How does a protein grip a surface where acidic side chains, which prefer water, lie among exposed nonpolar groups and strand backbone? This site on the plasmid partitioning protein ParA, from the Pseudomonas syringae group, poses that problem for a nanobody. Nothing here is measured: all structures and effects on binding are computed.

Target: MSLHLCRIVDGELWIKSQRVCMPYPVDTFLLSGGKVLIRLEPSAGKVFNRNIFAILMTGEVLWQIDESPHGTQADKPFISLCCDDNDQIVVGCWNGVTYAVDAENGEIRVIQFDK

Starting binder: EVQLVESGGGVVQPGGSLRLSCAASGFTFSDYSMYWYRQAAGIERELIASIGKRGRTLYVDSVKGRFTISRDNSENTMYLQMNSLRAEDTGLYYCARDKSGSGSGERFPSGGYLYWGQGTLVTVSS

Backbone model:
């Protein structure tokens, strides 16, 4: 039901008739726990590592993901976003590390999966 | 069903070039970020390059300047152009697709967060 209320149009997230403004185009979204989770695709040459947000159905930003503390590359955005069978939010970072994300505040914890 | 089929691997001398292809089917290719991984014998798979659905590319330092990822959405195909190949580039090369929904909010089974191809072998030897 709430899935058809959310759309990406030309890189912009819409919740019903409200456009949610983001600093970069929205690449991917999913619904989890009554929230819209989105991953942005930063412009070429721009470092924007905290590229995942949780958006309330009202359009308000609930949280922005923590930056990964791992790896030596400065440009290390999150490159995947999914929800597993246990409703855990799972993100992959460019640095090769996989994290679980706290649904209430965007804090990350290392988990290990096949790369 | 999602299918990813790699091709273009082979035997090449150091300093040579290869172009790998990943033919995709079973999904709307243009809606997904795509990745190249490689695996040398006895070690875990390594993410080496990614391309976003809007064309943003990322590379690990060991391949920057030598490898170029690209995509042709009209042909449902991703490419990896590999130049200045070295012995340490030897391995099995996989393409992968993000399991995340592209605006659909899909949920994925437990396990990995990527779909994988079967791989194509690259051997760099004199």
């Amino acid at each position: 039901m709430s899935l058809h209320l959310c759309r990406i149009v030309d890189g912009e997230l819409w919740i019903k008739s409200q456009r949610v403004c983001m600093p970069y185009p929205v690449d991917t979204f999913l619904l989890s726990g009554g929230k819209v989770l989105i991953r942005l695709e930063p412009s070429a040459g721009k470092v924007f590592n905290r590229n995942i947000f949780a958006i309330l159905m009202t359009g308000e930003v609930l949280w922005q993901i923590d930056e990964s503390p791992h790896g030596t590359q400065a440009d290390k955005p999150f490159i995947s976003l999914c929800c597993d069978d246990n409703d855990q939010i799972v993100v992959g970072c460019w640095n090769g590390v996989t994290y679980a994300v706290d649904a209430e505040n965007g804090e990350i914890r290392v988990i290990q999966f096949d790369k | 069903e999602v299918q990813l089929v790699e091709s273009g691997g082979g035997v090449v001398q150091p300093g040579g070039s290869l172009r790998l292809s990943c033919a995709a089917s079973g999904f709307t290719f243009s809606d997904y970020s795509m990745y190249w991984y490689r695996q040398a014998a006895g070690i875990e798979r390594e993410l080496i390059a990614s391309i976003g659905k809007r064309g943003r590319t990322l590379y690990v330092d060991s391949v920057k300047g030598r490898f170029t990822i690209s995509r042709d959405n009209s042909e449902n195909t991703m490419y990896l152009q590999m130049n200045s190949l070295r012995a340490e580039d030897t391995g099995l090369y996989y393409c992968a697709r993000d399991k995340s929904g592209s605006g659909s909010g899909e949920r994925f089974p437990s396990g990995g967060y990527l779909y994988w191809g079967q791989g194509t072998l690259v051997t760099v030897s004199s």

Numbering is sequential along each chain, with no antibody scheme. Mutations are always in the binder.

## Round 1: position 53

Q: How does Lys53 to Arg affect the thermodynamic favourability of binding?

A: It is predicted to be essentially unaffected, so the start remains the running best. Either CDR2 side chain lies against target Asp27 and hydrogen-bonds to its backbone. Added bonds from the arginine's backbone to target Asp27 and Glu41 bring no evident benefit.

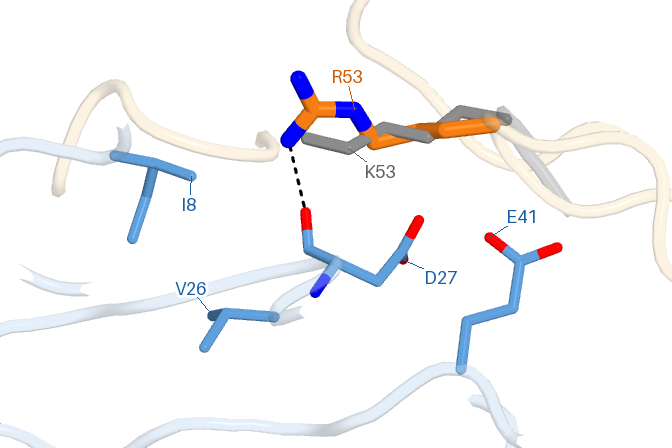
Lys53 to Arg, with the old side chain gray, the new one orange, and target residues including Asp27 and Glu41 blue. The close-ups each come from a single predicted structure, whose polar contacts are dashed; the text counts only contacts that most of the models share.

## Round 2: positions 52 and 58

Q: True or false: Gly52 to Arg with Leu58 to Val costs some binding.

A: True, predicted binding falls, and neither is kept. In CDR2, Gly52 grazes target Glu41, while Leu58 covers target Pro77 and Trp94. The variant cannot be placed reliably, so crowding by arginine and lost packing remain guesses.

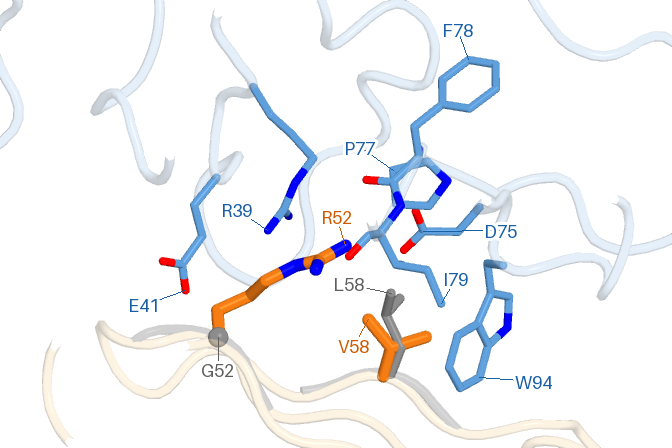
Leu58 to Val and Gly52 to Arg, overlaid on the earlier pose near target Glu41, Pro77 and Trp94.

## Round 3: positions 53, 101 and 111

Q: With Lys53 to Arg, Gly101 to Pro and Gly111 to Glu, is binding tightened or loosened?

A: Seemingly neither, in the model; the running best stands. Arg53 forms a salt bridge with target Asp27, but neighbouring binder residues lose contacts with target Glu41, perhaps cancelling the gain. Neither new CDR3 residue makes steady contact.

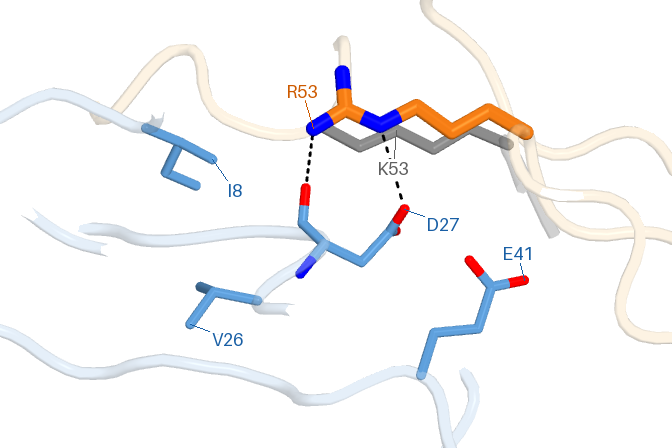
Lys53 to Arg beside target Asp27 and Glu41.

## Round 4: positions 98 and 110

Q: Could you tell me whether Asp98 to Trp with Ser110 to Lys improves affinity?

A: Yes, predicted affinity improves, and both CDR3 mutations are carried forward. Position 98 gives up a salt bridge with target Arg39 and lays a broad ring against target Ser80 and Gly92. Lys110 only brushes target Asp85 and Asp114. Added packing and a more positive charge may both suit this acidic site.

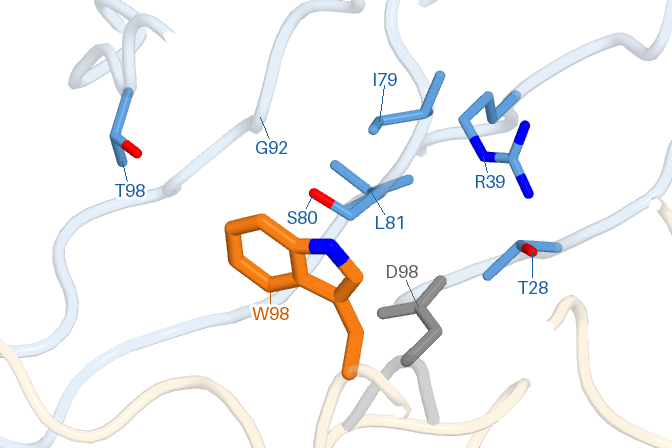
Asp98 to Trp among target Arg39, Ser80 and Gly92.

## Round 5: position 58

Q: How's binding affected by Leu58 to Lys?

A: Positively, the model says, and Lys58 joins the running best. Its hydrocarbon stem preserves leucine's packing against target Pro77 and Trp94, while its charged tip adds a salt bridge with target Asp75, the likely source of the gain.

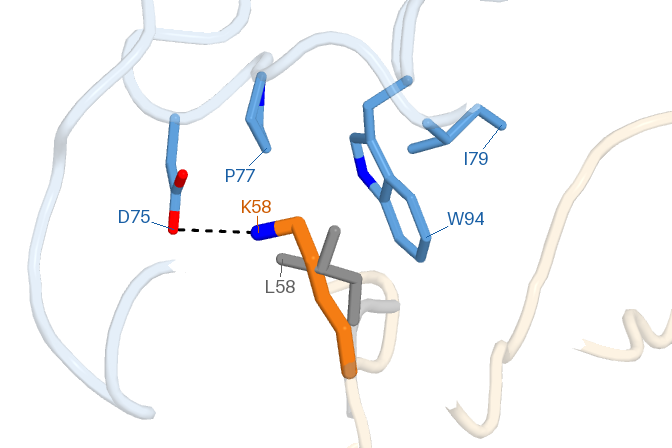
Leu58 to Lys beside target Asp75, Pro77 and Trp94.

## Round 6: positions 52 and 54

Q: What do Gly52 to Asp and Arg54 to Tyr do to the favourability of binding?

A: It goes down sharply in the prediction, and both are dropped. Asp52 puts a negative charge beside target Glu41. Meanwhile, Arg54's salt bridge with that glutamate and its packing against target Pro25 vanish. Attraction has probably become repulsion.

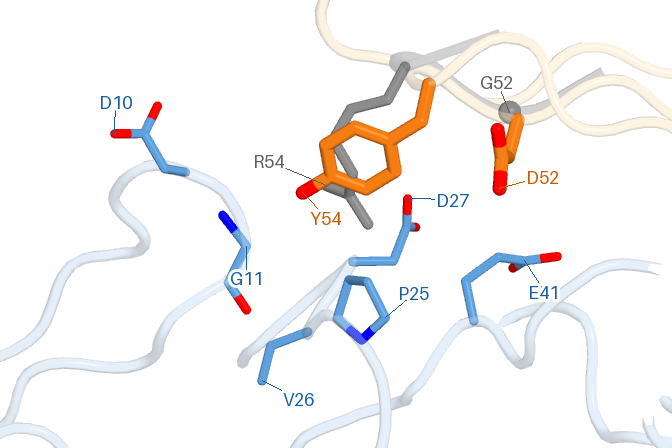
Arg54 to Tyr and Gly52 to Asp near target Pro25, Asp27 and Glu41.

## Round 7: positions 56 and 108

Q: True or false: Arg56 to Gly with Phe108 to Val weakens binding.

A: False; predicted binding strengthens, and both are kept. Gly56 gives up contacts with target Glu41 and Pro42, and the binder shifts. Val108 still touches target Cys82 and now pairs its backbone with those of target Cys83 and Asp85. Valine's preference for extended strands may help, though neither mutation is tested alone.

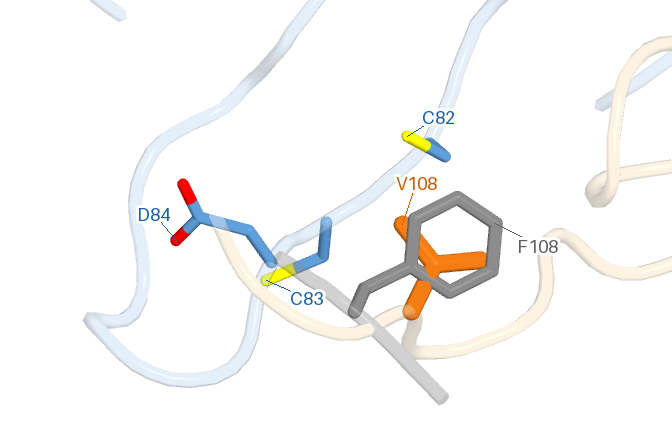
Phe108 to Val near target Cys82, Cys83 and Asp84, with the old binder overlaid on the new pose.

## Round 8: positions 105 and 113

Q: Do Gly105 to Met and Tyr113 to Trp tighten or loosen binding?

A: They loosen it greatly, by the look of the model, and are discarded. In CDR3, Met105 touches target Leu3 but loses glycine's backbone bond with target Phe29. Trp113 still covers target Val90, Thr98 and Ile111 but loses tyrosine's hydrogen bond to target Asp84. Either loss could matter.

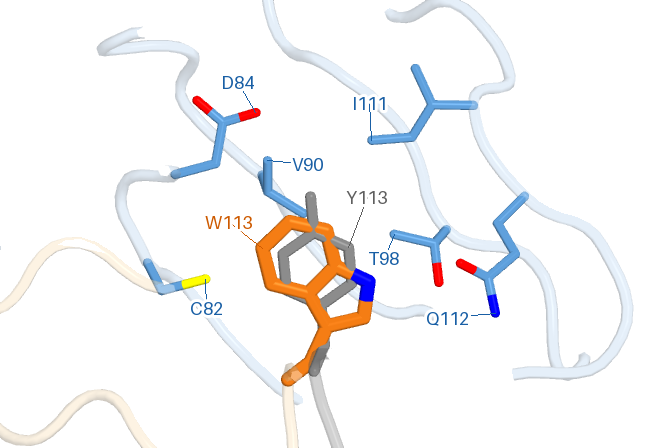
Tyr113 to Trp among target Asp84, Val90, Thr98 and Ile111.

## Round 9: positions 50, 105 and 113

Q: Would Ser50 to Thr, Gly105 to Leu and Tyr113 to Phe improve affinity?

A: No, computed affinity drops steeply, and the running best stands. The binder shifts, with Thr50 touching target Trp94 as serine does and Leu105 making no lasting contact. Phe113 keeps nonpolar packing but lacks the hydroxyl that bonds to target Asp84. Suspicion falls on that bond again, although position 105 also changes both times.

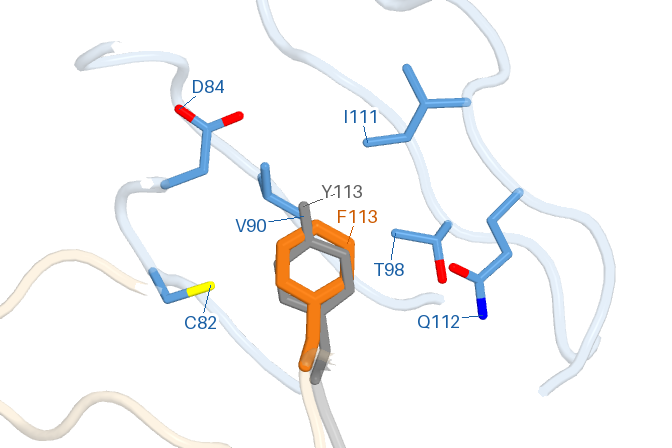
Tyr113 to Phe among target Cys82, Asp84 and Val90.

## Round 10: positions 98 and 107

Q: How's binding affected by Trp98 to Arg with Arg107 to Tyr?

A: Very negatively, as modelled, so neither is kept. The mutations remove the ring lying on target Ile79, Ser80 and Gly92, and the charge paired with target Asp87. Both losses are plausible causes, but the variant has no trustworthy structure to check.

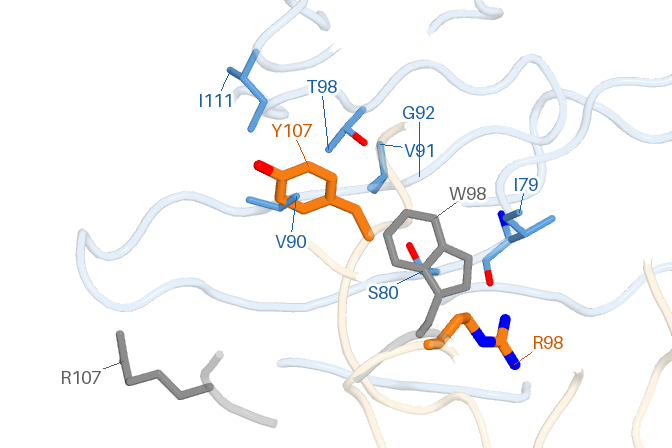
Arg107 to Tyr and Trp98 to Arg, overlaid on the earlier pose with target Ile79, Ser80 and Gly92.

## Round 11: positions 33, 107 and 110

Q: How does the favourability of binding respond to Ser33 to Arg, Arg107 to Glu and Lys110 to Phe?

A: It is predicted to plunge, and all are dropped. In the running best, CDR1's Ser33 skims target Glu41, Arg107 pairs with target Asp87, and Lys110 rests on target Asp84. The variant's placement is uncertain, but removing positive charges and adding a negative one near these aspartates could cause repulsion.

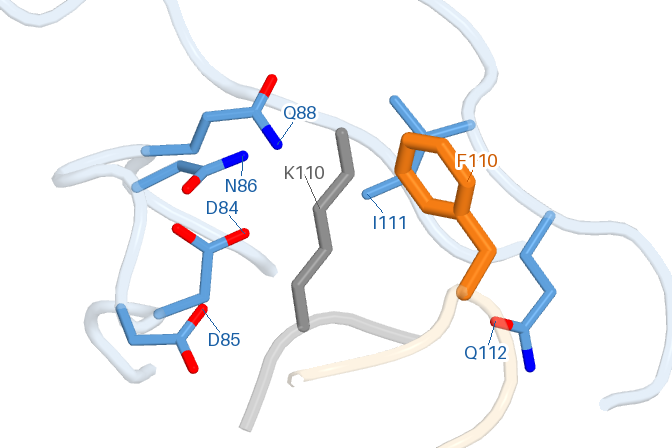
Lys110 to Phe, overlaid on the earlier pose near target Asp84 and Asp85.

## Round 12: positions 52, 105 and 107

Q: True or false: Gly52 to Ser, Gly105 to Arg and Arg107 to Lys cost some binding.

A: False; the model predicts a gain, and all are carried forward. The binder shifts, and Ser52 hydrogen-bonds to target Glu41. Lys107 preserves the salt bridge with target Asp87 and lies along target Cys83, Asp84 and Asp85. Arg105 hardly reaches target Leu3 and loses the backbone bond with target Phe29, so that bond from position 105 seems dispensable.

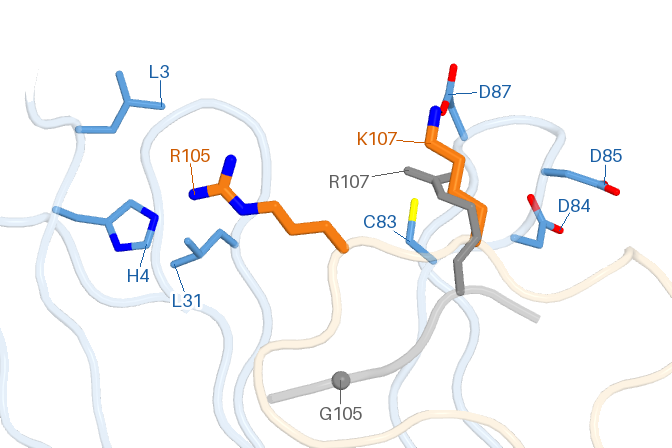
Arg107 to Lys and Gly105 to Arg near target Leu3, Cys83 and Asp87.

## Round 13: position 52

Q: With Ser52 to Gly, is binding tightened or loosened?

A: Loosened, going by the prediction, so Ser52 stays. This reversal removes the hydrogen bond to target Glu41 and isolates serine's contribution. A small donor appears to suit a spot where arginine and aspartate each belong to poorer variants.

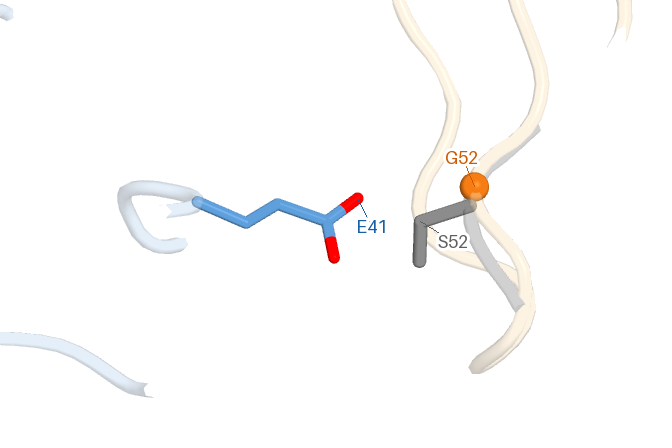
Ser52 to Gly beside target Glu41.

## Round 14: positions 50 and 111

Q: Can you say whether Ser50 to Met with Gly111 to Tyr improves affinity?

A: No, expected affinity is steady, and neither is adopted. Met50 keeps contact with target Trp94 and reaches target Ile79, but binder Trp98 loses its own contact there, possibly an even trade. Tyr111, like glycine, only grazes target Asp114.

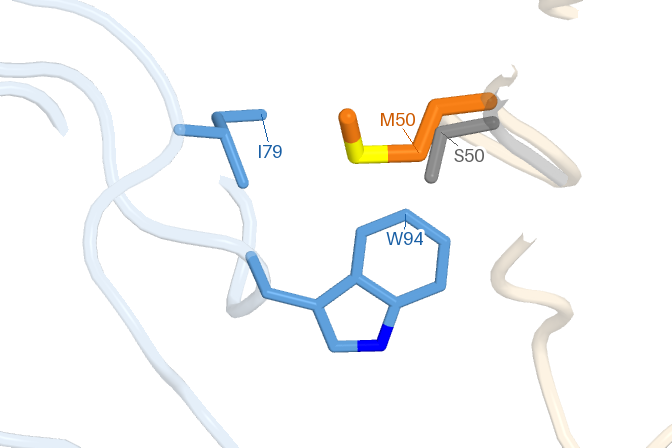
Ser50 to Met beside target Ile79 and Trp94.

## Round 15: position 100

Q: How's binding affected by Ser100 to Arg?

A: It isn't, really, according to the model, so serine stays. Arginine exchanges a hydrogen bond to the backbone of target Leu81 and contact with target Cys82 for packing against target Thr28. This CDR3 position seems tolerant.

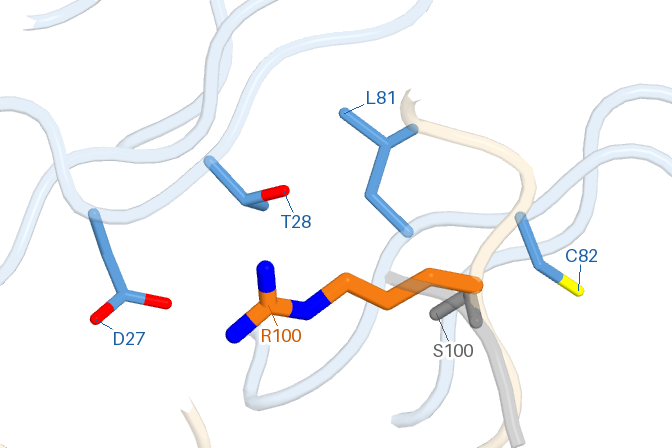
Ser100 to Arg among target Thr28, Leu81 and Cys82.

## Round 16: positions 59, 100 and 110

Q: How do Tyr59 to Ile, Ser100 to Met and Lys110 to Ser affect the favourability of binding?

A: It is computed to be about the same, and the running best stands. Either residue at 59 scarcely meets target Trp94. Met100 loses serine's hydrogen bond but rests against target Cys82 and Cys83. Position 110 bonds to target Asp85 through its backbone, which serine also supplies.

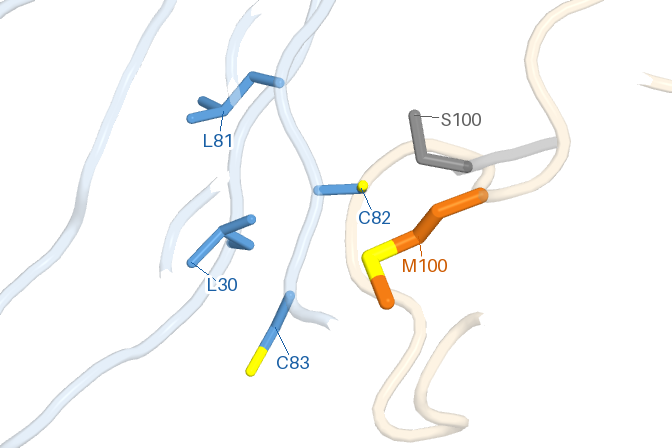
Ser100 to Met near target Leu81, Cys82 and Cys83.

## What this target wants

The overall best is the round 12 design, predicted to bind far better than the start. It carries Gly52 to Ser, Arg56 to Gly, Leu58 to Lys, Asp98 to Trp, Gly105 to Arg, Arg107 to Lys, Phe108 to Val and Ser110 to Lys.

Final binder: EVQLVESGGGVVQPGGSLRLSCAASGFTFSDYSMYWYRQAAGIERELIASISKRGGTKYVDSVKGRFTISRDNSENTMYLQMNSLRAEDTGLYYCARWKSGSGSREKVPKGGYLYWGQGTLVTVSS

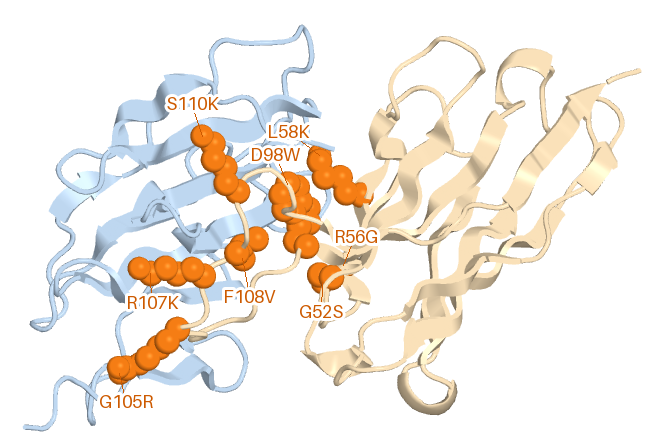
The final complex, with the target pale blue, the binder pale orange and side chains that differ from the start as orange spheres.

The predictions favor meeting the target's acids with positive charges and hydrogen-bond donors. The clearest cases, each tested alone, are binder Lys58, which reaches target Asp75 while covering nonpolar surface, and the small binder Ser52 at target Glu41. Combined mutations also suggest keeping binder Arg54 for target Glu41, a basic residue at binder position 107 for target Asp87, and the hydroxyl of binder Tyr113 for target Asp84.

Along the target stretch from Ile79 to Asp85, the favored design supplies aromatic packing through its Tyr35 and Trp98, and backbone pairing through its Val108. Larger side chains at binder positions 50, 100 and 111 bring no predicted gain. The predictions argue against placing acids beside the target's acids, crowding position 52, or stripping away the partners of target Glu41, Asp84 and Asp87.